# Side-chain swaps in a minibinder against the RsbRD N-terminal domain

A binder at this site had to cover aromatic and aliphatic side chains while accommodating the charged and polar groups among them. The mostly helical surface belongs to a bacterial target, the RsbT co-antagonist protein RsbRD N-terminal domain-containing protein. All structures and outcomes below were computed, and none was measured.

Target sequence: MNRITNSIITNKFVRLIEENHQEIIEHFMNDVLRNKKTVAYQKLDPHDLYEIGSRVYRELSKWVAKDLPKDEVKEYYKKLGKIRKHEGIPASQFFQALVLLKRHMWLFIRRQVENEITDYKQAMQVSDRVVLFFDRAAYYMLTGYEDDTIRKW

Starting binder: SGLTREQAVKQAVLFFMWLHMNKGMPTDFSLNADEDDVVDFAADLIERPPTPEDFRFSKDEIREALRLFREALR

Computed backbone of the complex, before any changes:
């Protein structure tokens, strides 16, 4: 039982989140578009918001991978922060949108956990990696908001 | 209470995972710190009034959940 490595790529919940990303993003979309802490999101194109937000769930194994280069998270979320700033989304509301992305991931995991020790261990493993990912994403997004550099194009 | 042991263990694990993911409680603190400190800190993290998805645990229920959680994950 403990001879199998605890690879995040074989984690049950990582695969379930990726396989069910449409369900999860739909709950997020309903919440973010009605949430008083993210009212500015109502001006965004819902299709673009769906695609950008769903990428977190659809590519979760990439974002939580042990060997993910830190520069990929940095570049992506810094750029996204610059985009949201240009779109007039306050940084506090972008941060709240990240909180809602994590919240709907949590609600999905809660629905999927069975009464088994392996489920408990794998759920805790993914939660550690998810917290690290969202903390890094929030940091780099805010560096994008603070960057006064003129866009290259 | 009316919960089976299996149901109580599941709720305990979900509670501490929720604290970790949503309230910032470190997993190492939950697993290893003094029981009274964990119980007090966890109680302070529960909203008042709780939202519909929050857990509604008293301190006595948090203490029992902590013991079940530690047993399941140690």
């Amino acid at each position: 039982m403990n001879r199998i490595t605890n690879s995040i790529i074989t984690n049950k919940f990582v695969r379930l989140i990726e396989e069910n990303h449409q369900e999860i993003i739909e709950h997020f979309m309903n919440d973010v578009l009605r949430n008083k802490k993210t009212v500015a999101y109502q001006k965004l194109d819902p299709h673009d918001l769906y695609e950008i937000g769903s990428r977190v769930y659809r590519e979760l194994s990439k974002w939580v991978a042990k060997d993910l280069p830190k520069d990929e998270v940095k570049e992506y979320y810094k750029k996204l922060g610059k985009i949201r700033k240009h779109e007039g989304i306050p940084a506090s509301q972008f941060f709240q949108a990240l909180v809602l992305l994590k919240r709907h991931m949590w609600l999905f995991i809660r629905r999927q956990v069975e009464n088994e020790i392996t489920d408990y261990k794998q759920a805790m493993q993914v939660s550690d990696r998810v917290v690290l990912f969202f903390d890094r994403a929030a940091y780099y997004m805010l560096t994008g908001y603070e960057d006064d550099t003129i866009r290259k194009w | 209470s009316g919960l089976t042991r299996e149901q109580a263990v599941k709720q305990a694990v979900l509670f501490f995972m929720w604290l970790h993911m949503n309230k910032g409680m470190p997993t190492d603190f939950s697993l290893n710190a003094d029981e009274d400190d964990v119980v007090d800190f966890a109680a302070d993290l529960i909203e008042r009034p709780p939202t519909p998805e929050d857990f509604r645990f008293s301190k006595d229920e948090i203490r029992e959940a902590l013991r079940l959680f530690r047993e399941a994950l140690r």

The 74-residue binder laid helix 1 across target W106, V113, Y120 and M124, supported by helices 2 and 4 and a loop. Each round altered the parent, meaning the best design up to that point. Swaps always refer to the binder, and residues numbered above 100 belong to the target.

## Round 1: E6L/L14A/N22K

All three swaps fell in helix 1. L14 had rested against target R110 and V113, while E6 grazed N115 and Y120, and N22 grazed R103 and W106. The result was a large predicted loss, with no reliable binding pose. Shortening L14 may have removed useful packing, although its effect was not isolated.

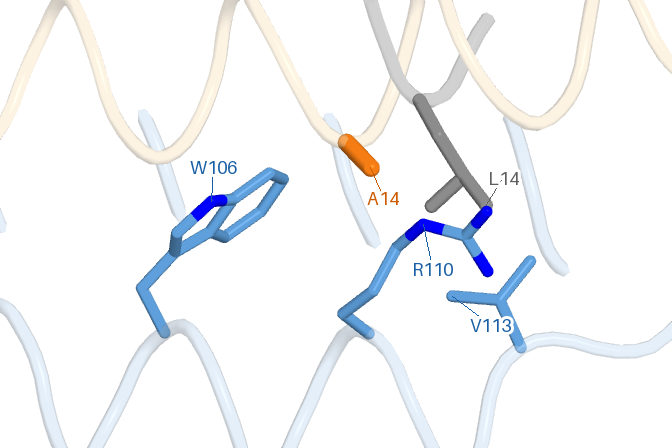
L14A beside target W106, R110 and V113, with the old side chain gray, the new one orange and target residues blue. These views use one predicted model apiece and draw its polar contacts as dashes; the text counts only contacts that most of the models share.

## Round 2: M21K

In helix 1, M21 had packed against target W106, S127 and V131, and its backbone hydrogen-bonded to K102. The lysine variant was expected to be a much weaker binder. It could not be placed with confidence, probably because the swap put a charge into a largely nonpolar patch near another lysine.

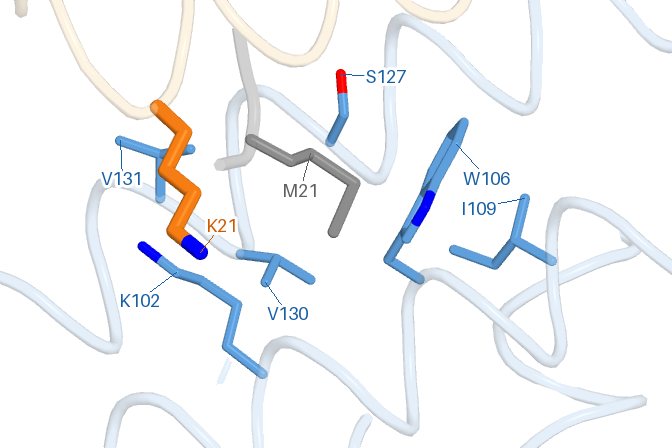
M21K overlaid on the parent's pose, with target K102, W106, I109, S127, V130 and V131.

## Round 3: K10Y

K10, in helix 1, had touched target V113 and Y120 and hydrogen-bonded to the V113 backbone. Tyrosine brought a predicted loss. It kept those interactions and reached E114 and N115, but packing disappeared between binder M17 and target M124, and between binder H20 and target D128. Accommodating the ring may have shifted the rest of the helix.

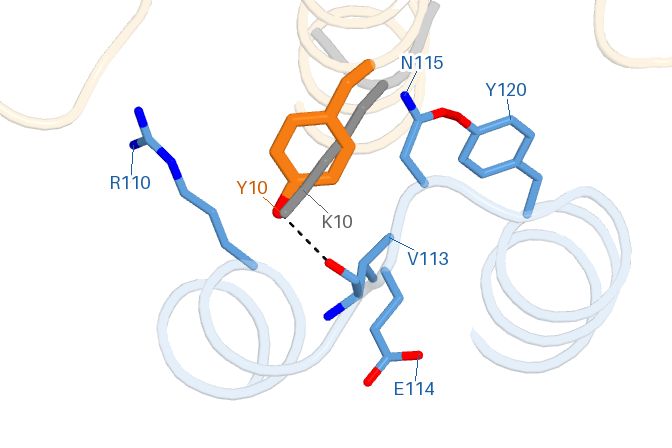
K10Y with target R110, V113, E114, N115 and Y120.

## Round 4: E53L

The loop residue E53 had made no lasting contact with the target. Leucine gave a predicted gain, and this variant became the parent.

L53 only brushed target R103, L107 and R110. Elsewhere, binder K10 exchanged its V113 hydrogen bond and Y120 packing for a salt bridge to target E116, and binder R74 gained a backbone hydrogen bond to target K121. The benefit may therefore have come partly from a small adjustment of the whole interface.

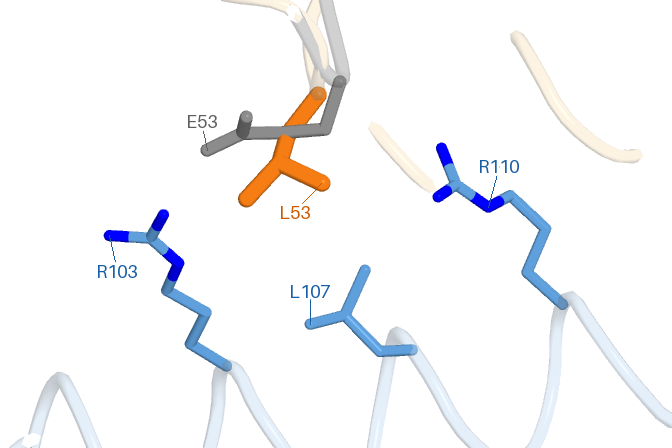
E53L near target R103, L107 and R110.

## Round 5: M17L/F55I/L73D

M17 in helix 1 had lain against target W106, I109, A123 and M124. The loop residue F55 had skimmed W106, and L73 in helix 4 had covered Y120, K121 and M124. Together the swaps produced a large predicted loss.

L17 no longer reached I109, I55 made no stable contact, and D73 only grazed K121 and M124. Binder K10 also traded its salt bridge back for the V113 hydrogen bond. Thinner nonpolar packing was the likely cause, though no single swap could be blamed.

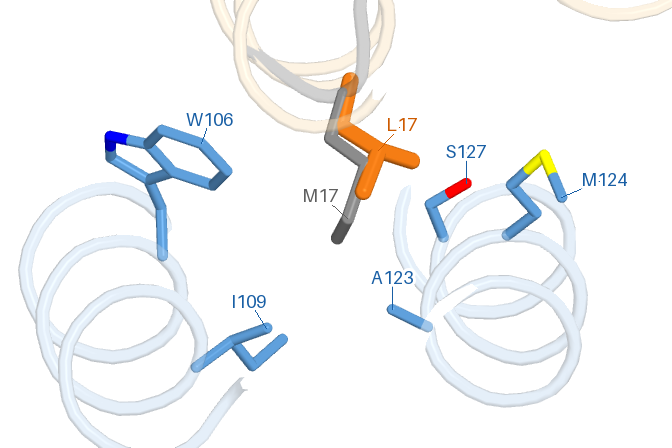
M17L among target W106, I109, A123, M124 and S127.

## Round 6: L14H

In the parent, L14 of helix 1 sat against target W106, R110 and V113. Histidine there was expected to make a much weaker binder, and no dependable pose emerged. Its flat, polar ring probably replaced leucine poorly against tryptophan, valine and the arginine's hydrocarbon stem.

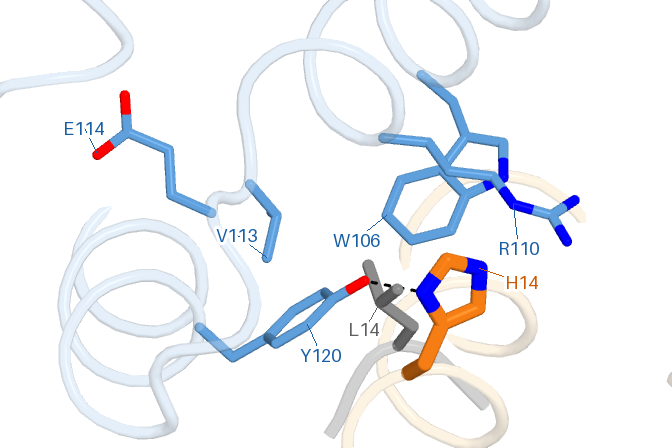
L14H with target W106, R110, V113, E114 and Y120.

## Round 7: K10L/V13I/L73T

On helix 1, K10 had touched target V113 and paired with E116, while V13 met Y120. On helix 4, L73 had contacted Y120, K121 and M124. A large predicted loss followed, leaving the pose uncertain. Leucine could not supply the salt bridge, and two β-branched residues may have disturbed the helices or their fit around Y120.

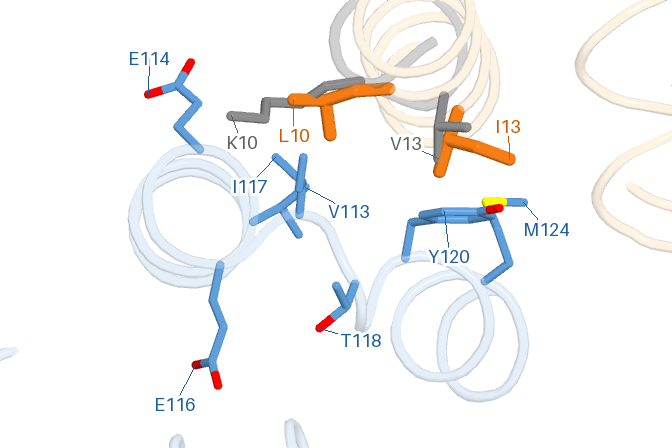
K10L and V13I facing target residues including V113, E116, Y120 and M124.

## Round 8: E6N/L14F/R74K

In helix 1, E6 had sat near the like charge of target E116, and L14 against W106, R110 and V113. The terminal R74 had formed a backbone hydrogen bond to K121. This combination was expected to be a weaker binder.

N6 made no persistent contact, K74 kept the backbone bond, and F14 added E114 to leucine's partners. Binder M21, however, lost contact with target I109. The larger ring may have displaced helix 1, but the accompanying swaps left that uncertain.

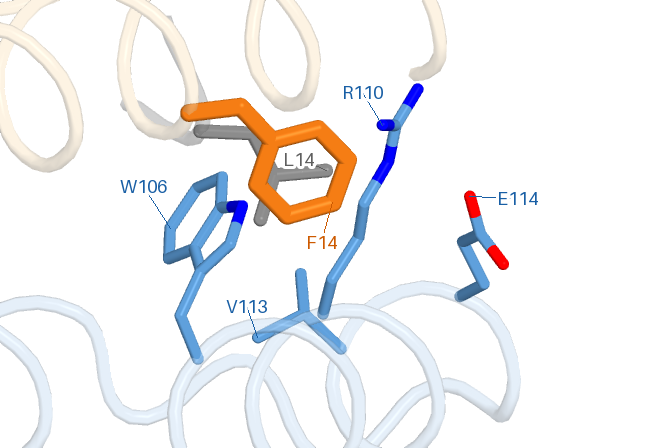
L14F against target W106, R110, V113 and E114.

## Round 9: L14D

Aspartate replaced the helix 1 leucine that contacted target W106, R110 and V113. The predicted loss was large, and the complex had no well-defined pose. Any attraction to R110 was probably outweighed by the cost of burying a carboxylate and giving up nonpolar packing, consistent with the histidine result.

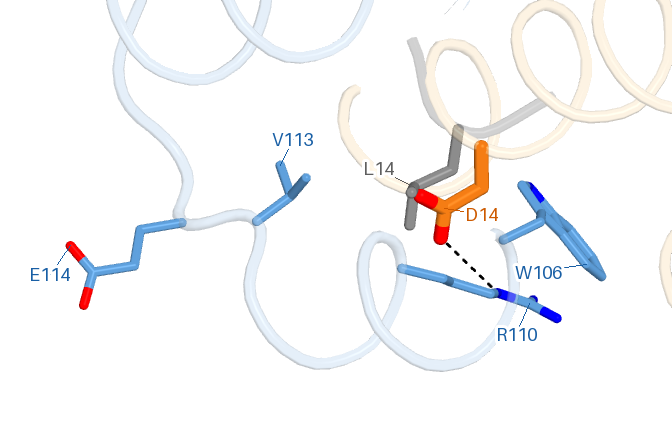
L14D beside target W106, R110, V113 and E114.

## Round 10: K10R

This swap retained the positive charge of K10, which had reached from helix 1 to target V113 and E116. The variant was expected to be a far weaker binder. R10 hydrogen-bonded to the V113 backbone and leaned on Y120, but formed no salt bridge with E116. As with tyrosine, a bulkier end group may have fitted less well than lysine's, although the contacts did not fully explain the size of the loss.

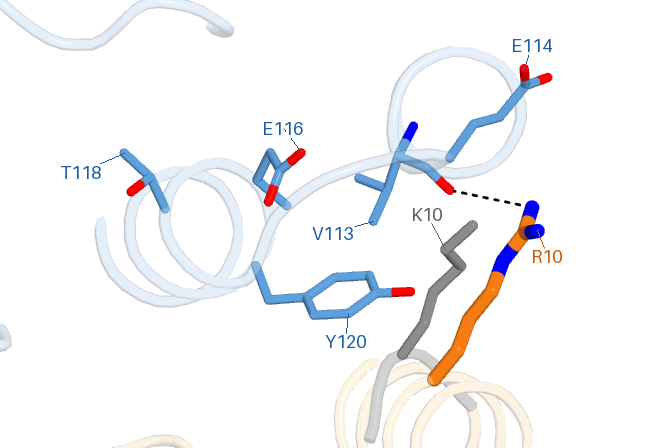
K10R with target V113, E114, E116, T118 and Y120.

## Round 11: L53G

From its loop, L53 had made only glancing contact with target R103, L107 and R110. Removing the side chain caused a large predicted loss, with no trustworthy pose. Such light contacts hardly accounted for this, especially as glutamate had supported a pose without them. Glycine may instead have made the loop too flexible.

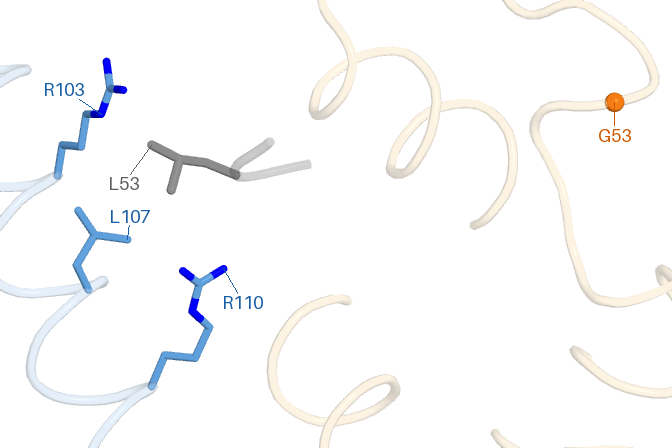
L53G overlaid on the parent's pose, near target R103, L107 and R110.

## Round 12: L73I

L73, at the end of helix 4, had packed against target Y120, K121 and M124. Predicted binding was essentially unchanged with isoleucine, and the parent was retained. I73 kept Y120 and M124 but lost K121, and the backbone bond from binder R74 to K121 also disappeared. This suggested that covering the two hydrophobic residues mattered more than holding K121.

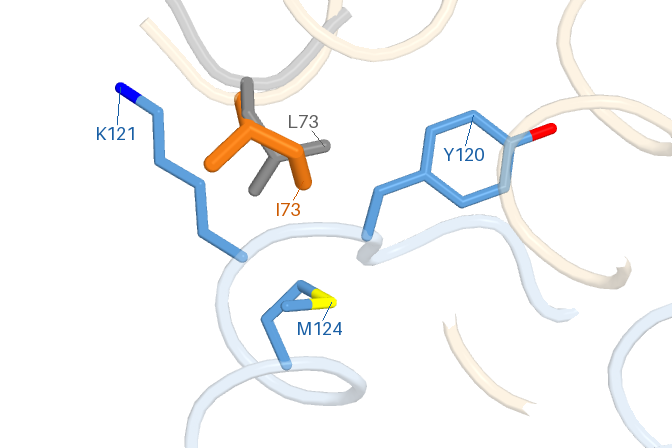
L73I beside target Y120, K121 and M124.

## Round 13: V13A/L53R/R74N

V13 in helix 1 had met target Y120, loop residue L53 had brushed R103, L107 and R110, and terminal R74 had made its backbone bond to K121. The three swaps were expected to yield a much weaker binder, for which no reliable pose was found. Alanine may have left a gap beside Y120, and R53 may have been repelled by the target arginines.

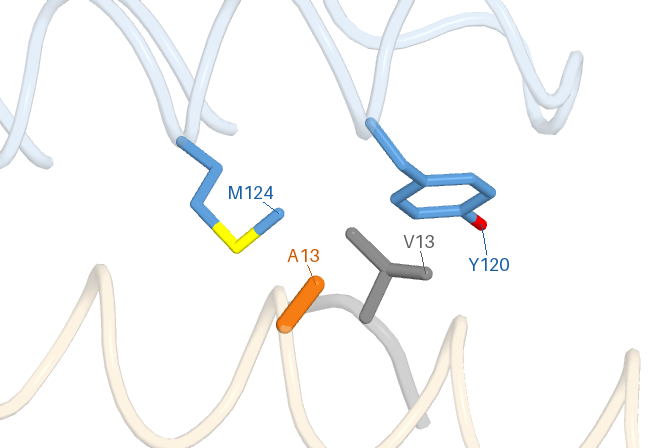
V13A with target Y120 and M124.

## Round 14: W18Y/T27Y/I46A

W18 in helix 1 had rested on target W106. T27 in helix 2 had touched M124 and hydrogen-bonded to D128, whereas I46 in helix 3 had no regular target partner. The outcome was a large predicted loss without a settled pose. Tyrosine may have been too large for position 27, or alanine may have loosened the binder's fold. The three effects could not be separated.

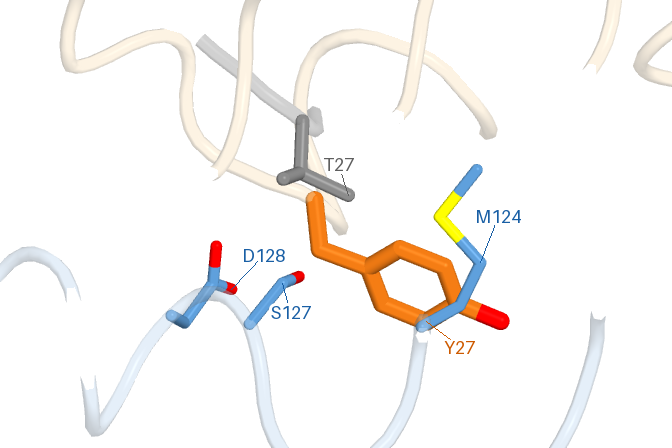
T27Y near target M124, S127 and D128.

## Round 15: Q11R/W18Y/L53E

In helix 1, Q11 had lacked a stable target contact and W18 had packed against target W106. The third swap restored the original glutamate where L53 had skimmed R103, L107 and R110. The combination gave a predicted gain and became the parent.

Y18 stayed on W106, neither R11 nor E53 engaged the target steadily, and binder H20 gained a hydrogen bond to target S127. The smaller aromatic ring may have let helix 1 seat better, although R11 could have contributed indirectly. The tolerance of Y18 here pointed toward T27Y or I46A as the trouble in round 14.

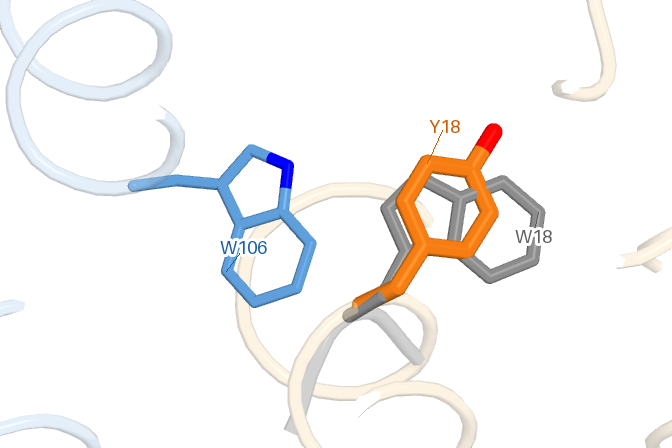
W18Y against target W106.

## Round 16: V13L/T27R/R74A

V13 of helix 1 had contacted target Y120, T27 of helix 2 had packed on M124 and hydrogen-bonded to D128, and terminal R74 had a backbone bond to K121. This variant was expected to be a much weaker binder.

Locally, L13 added M124, R27 formed a salt bridge with D128, and A74 preserved the backbone bond. Binder F55 also gained contact with target W106. However, binder L14 and M17 both lost W106, and H20 lost its bond to target S127. The longer side chains may have levered helix 1 away, at a cost the new salt bridge did not offset.

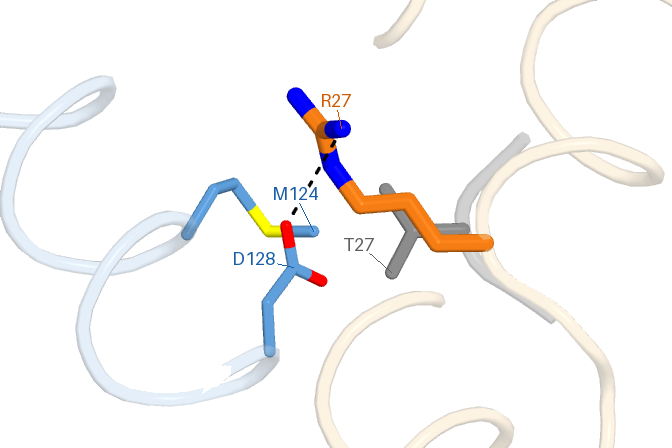
T27R with target M124 and D128.

## Round 17: M17W/F55D/F69L

M17 in helix 1 had fitted among target W106, A123 and M124. Loop residue F55 had lain against R110, and F69 in helix 4 against M124. These swaps led to a large predicted loss and no credible pose. Tryptophan may have crowded the center of the interface while removal of the two phenylalanines reduced the packing around it, but neither effect was tested alone.

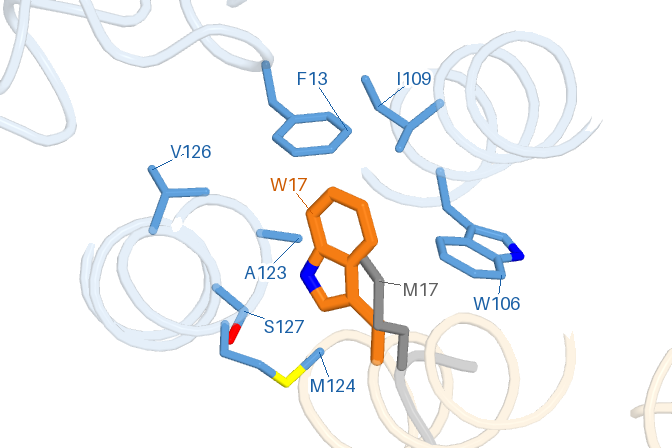
M17W among target F13, W106, I109, A123, M124, V126 and S127.

## The final design: Q11R/W18Y

The best design came from round 15 and was expected to be a much stronger binder than the start. Because position 53 had returned to glutamate, only Q11R/W18Y remained, and neither swap had been tried alone. Its interface was predicted with confidence.

Final binder: SGLTREQAVKRAVLFFMYLHMNKGMPTDFSLNADEDDVVDFAADLIERPPTPEDFRFSKDEIREALRLFREALR

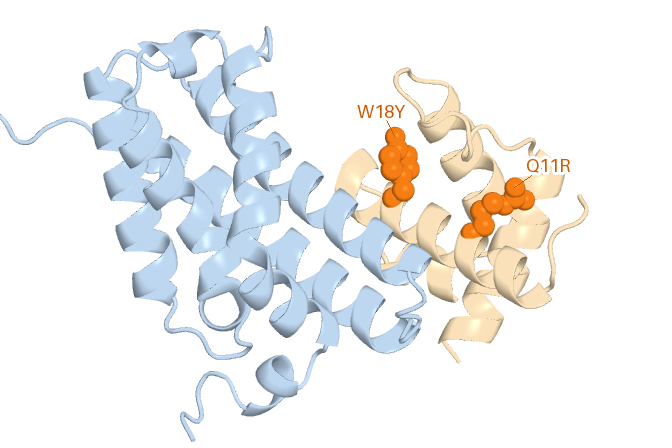
The final complex, with the target pale blue, the binder pale orange and the Q11R/W18Y side chains as orange spheres.

## What the predictions favored

The predictions favored a helix 1 face of moderately sized hydrophobic side chains. Binder V9 and V13 met target Y120, while binder L14, M17 and M21 surrounded target W106, joined by an aromatic residue at position 18. On helix 4, F69 covered target M124, and either leucine or isoleucine at position 73 covered Y120 and M124.

Polar contacts bordered this core. Binder K10 paired with target E116, H20 hydrogen-bonded to target S127 and D128, and the small T27 also bonded to D128. In the binder's loop, D54 formed a salt bridge with target R110, and F55 packed against the same arginine.

Single swaps argued against histidine or aspartate at binder position 14, lysine at 21, tyrosine or arginine at 10, and glycine at 53. Combined swaps argued less firmly against resizing positions 13, 14 and 17, enlarging 27, or making 73 polar. Added local contacts repeatedly came with a predicted loss when helix 1 gave up packing elsewhere, so the favored designs kept that helix seated along its length.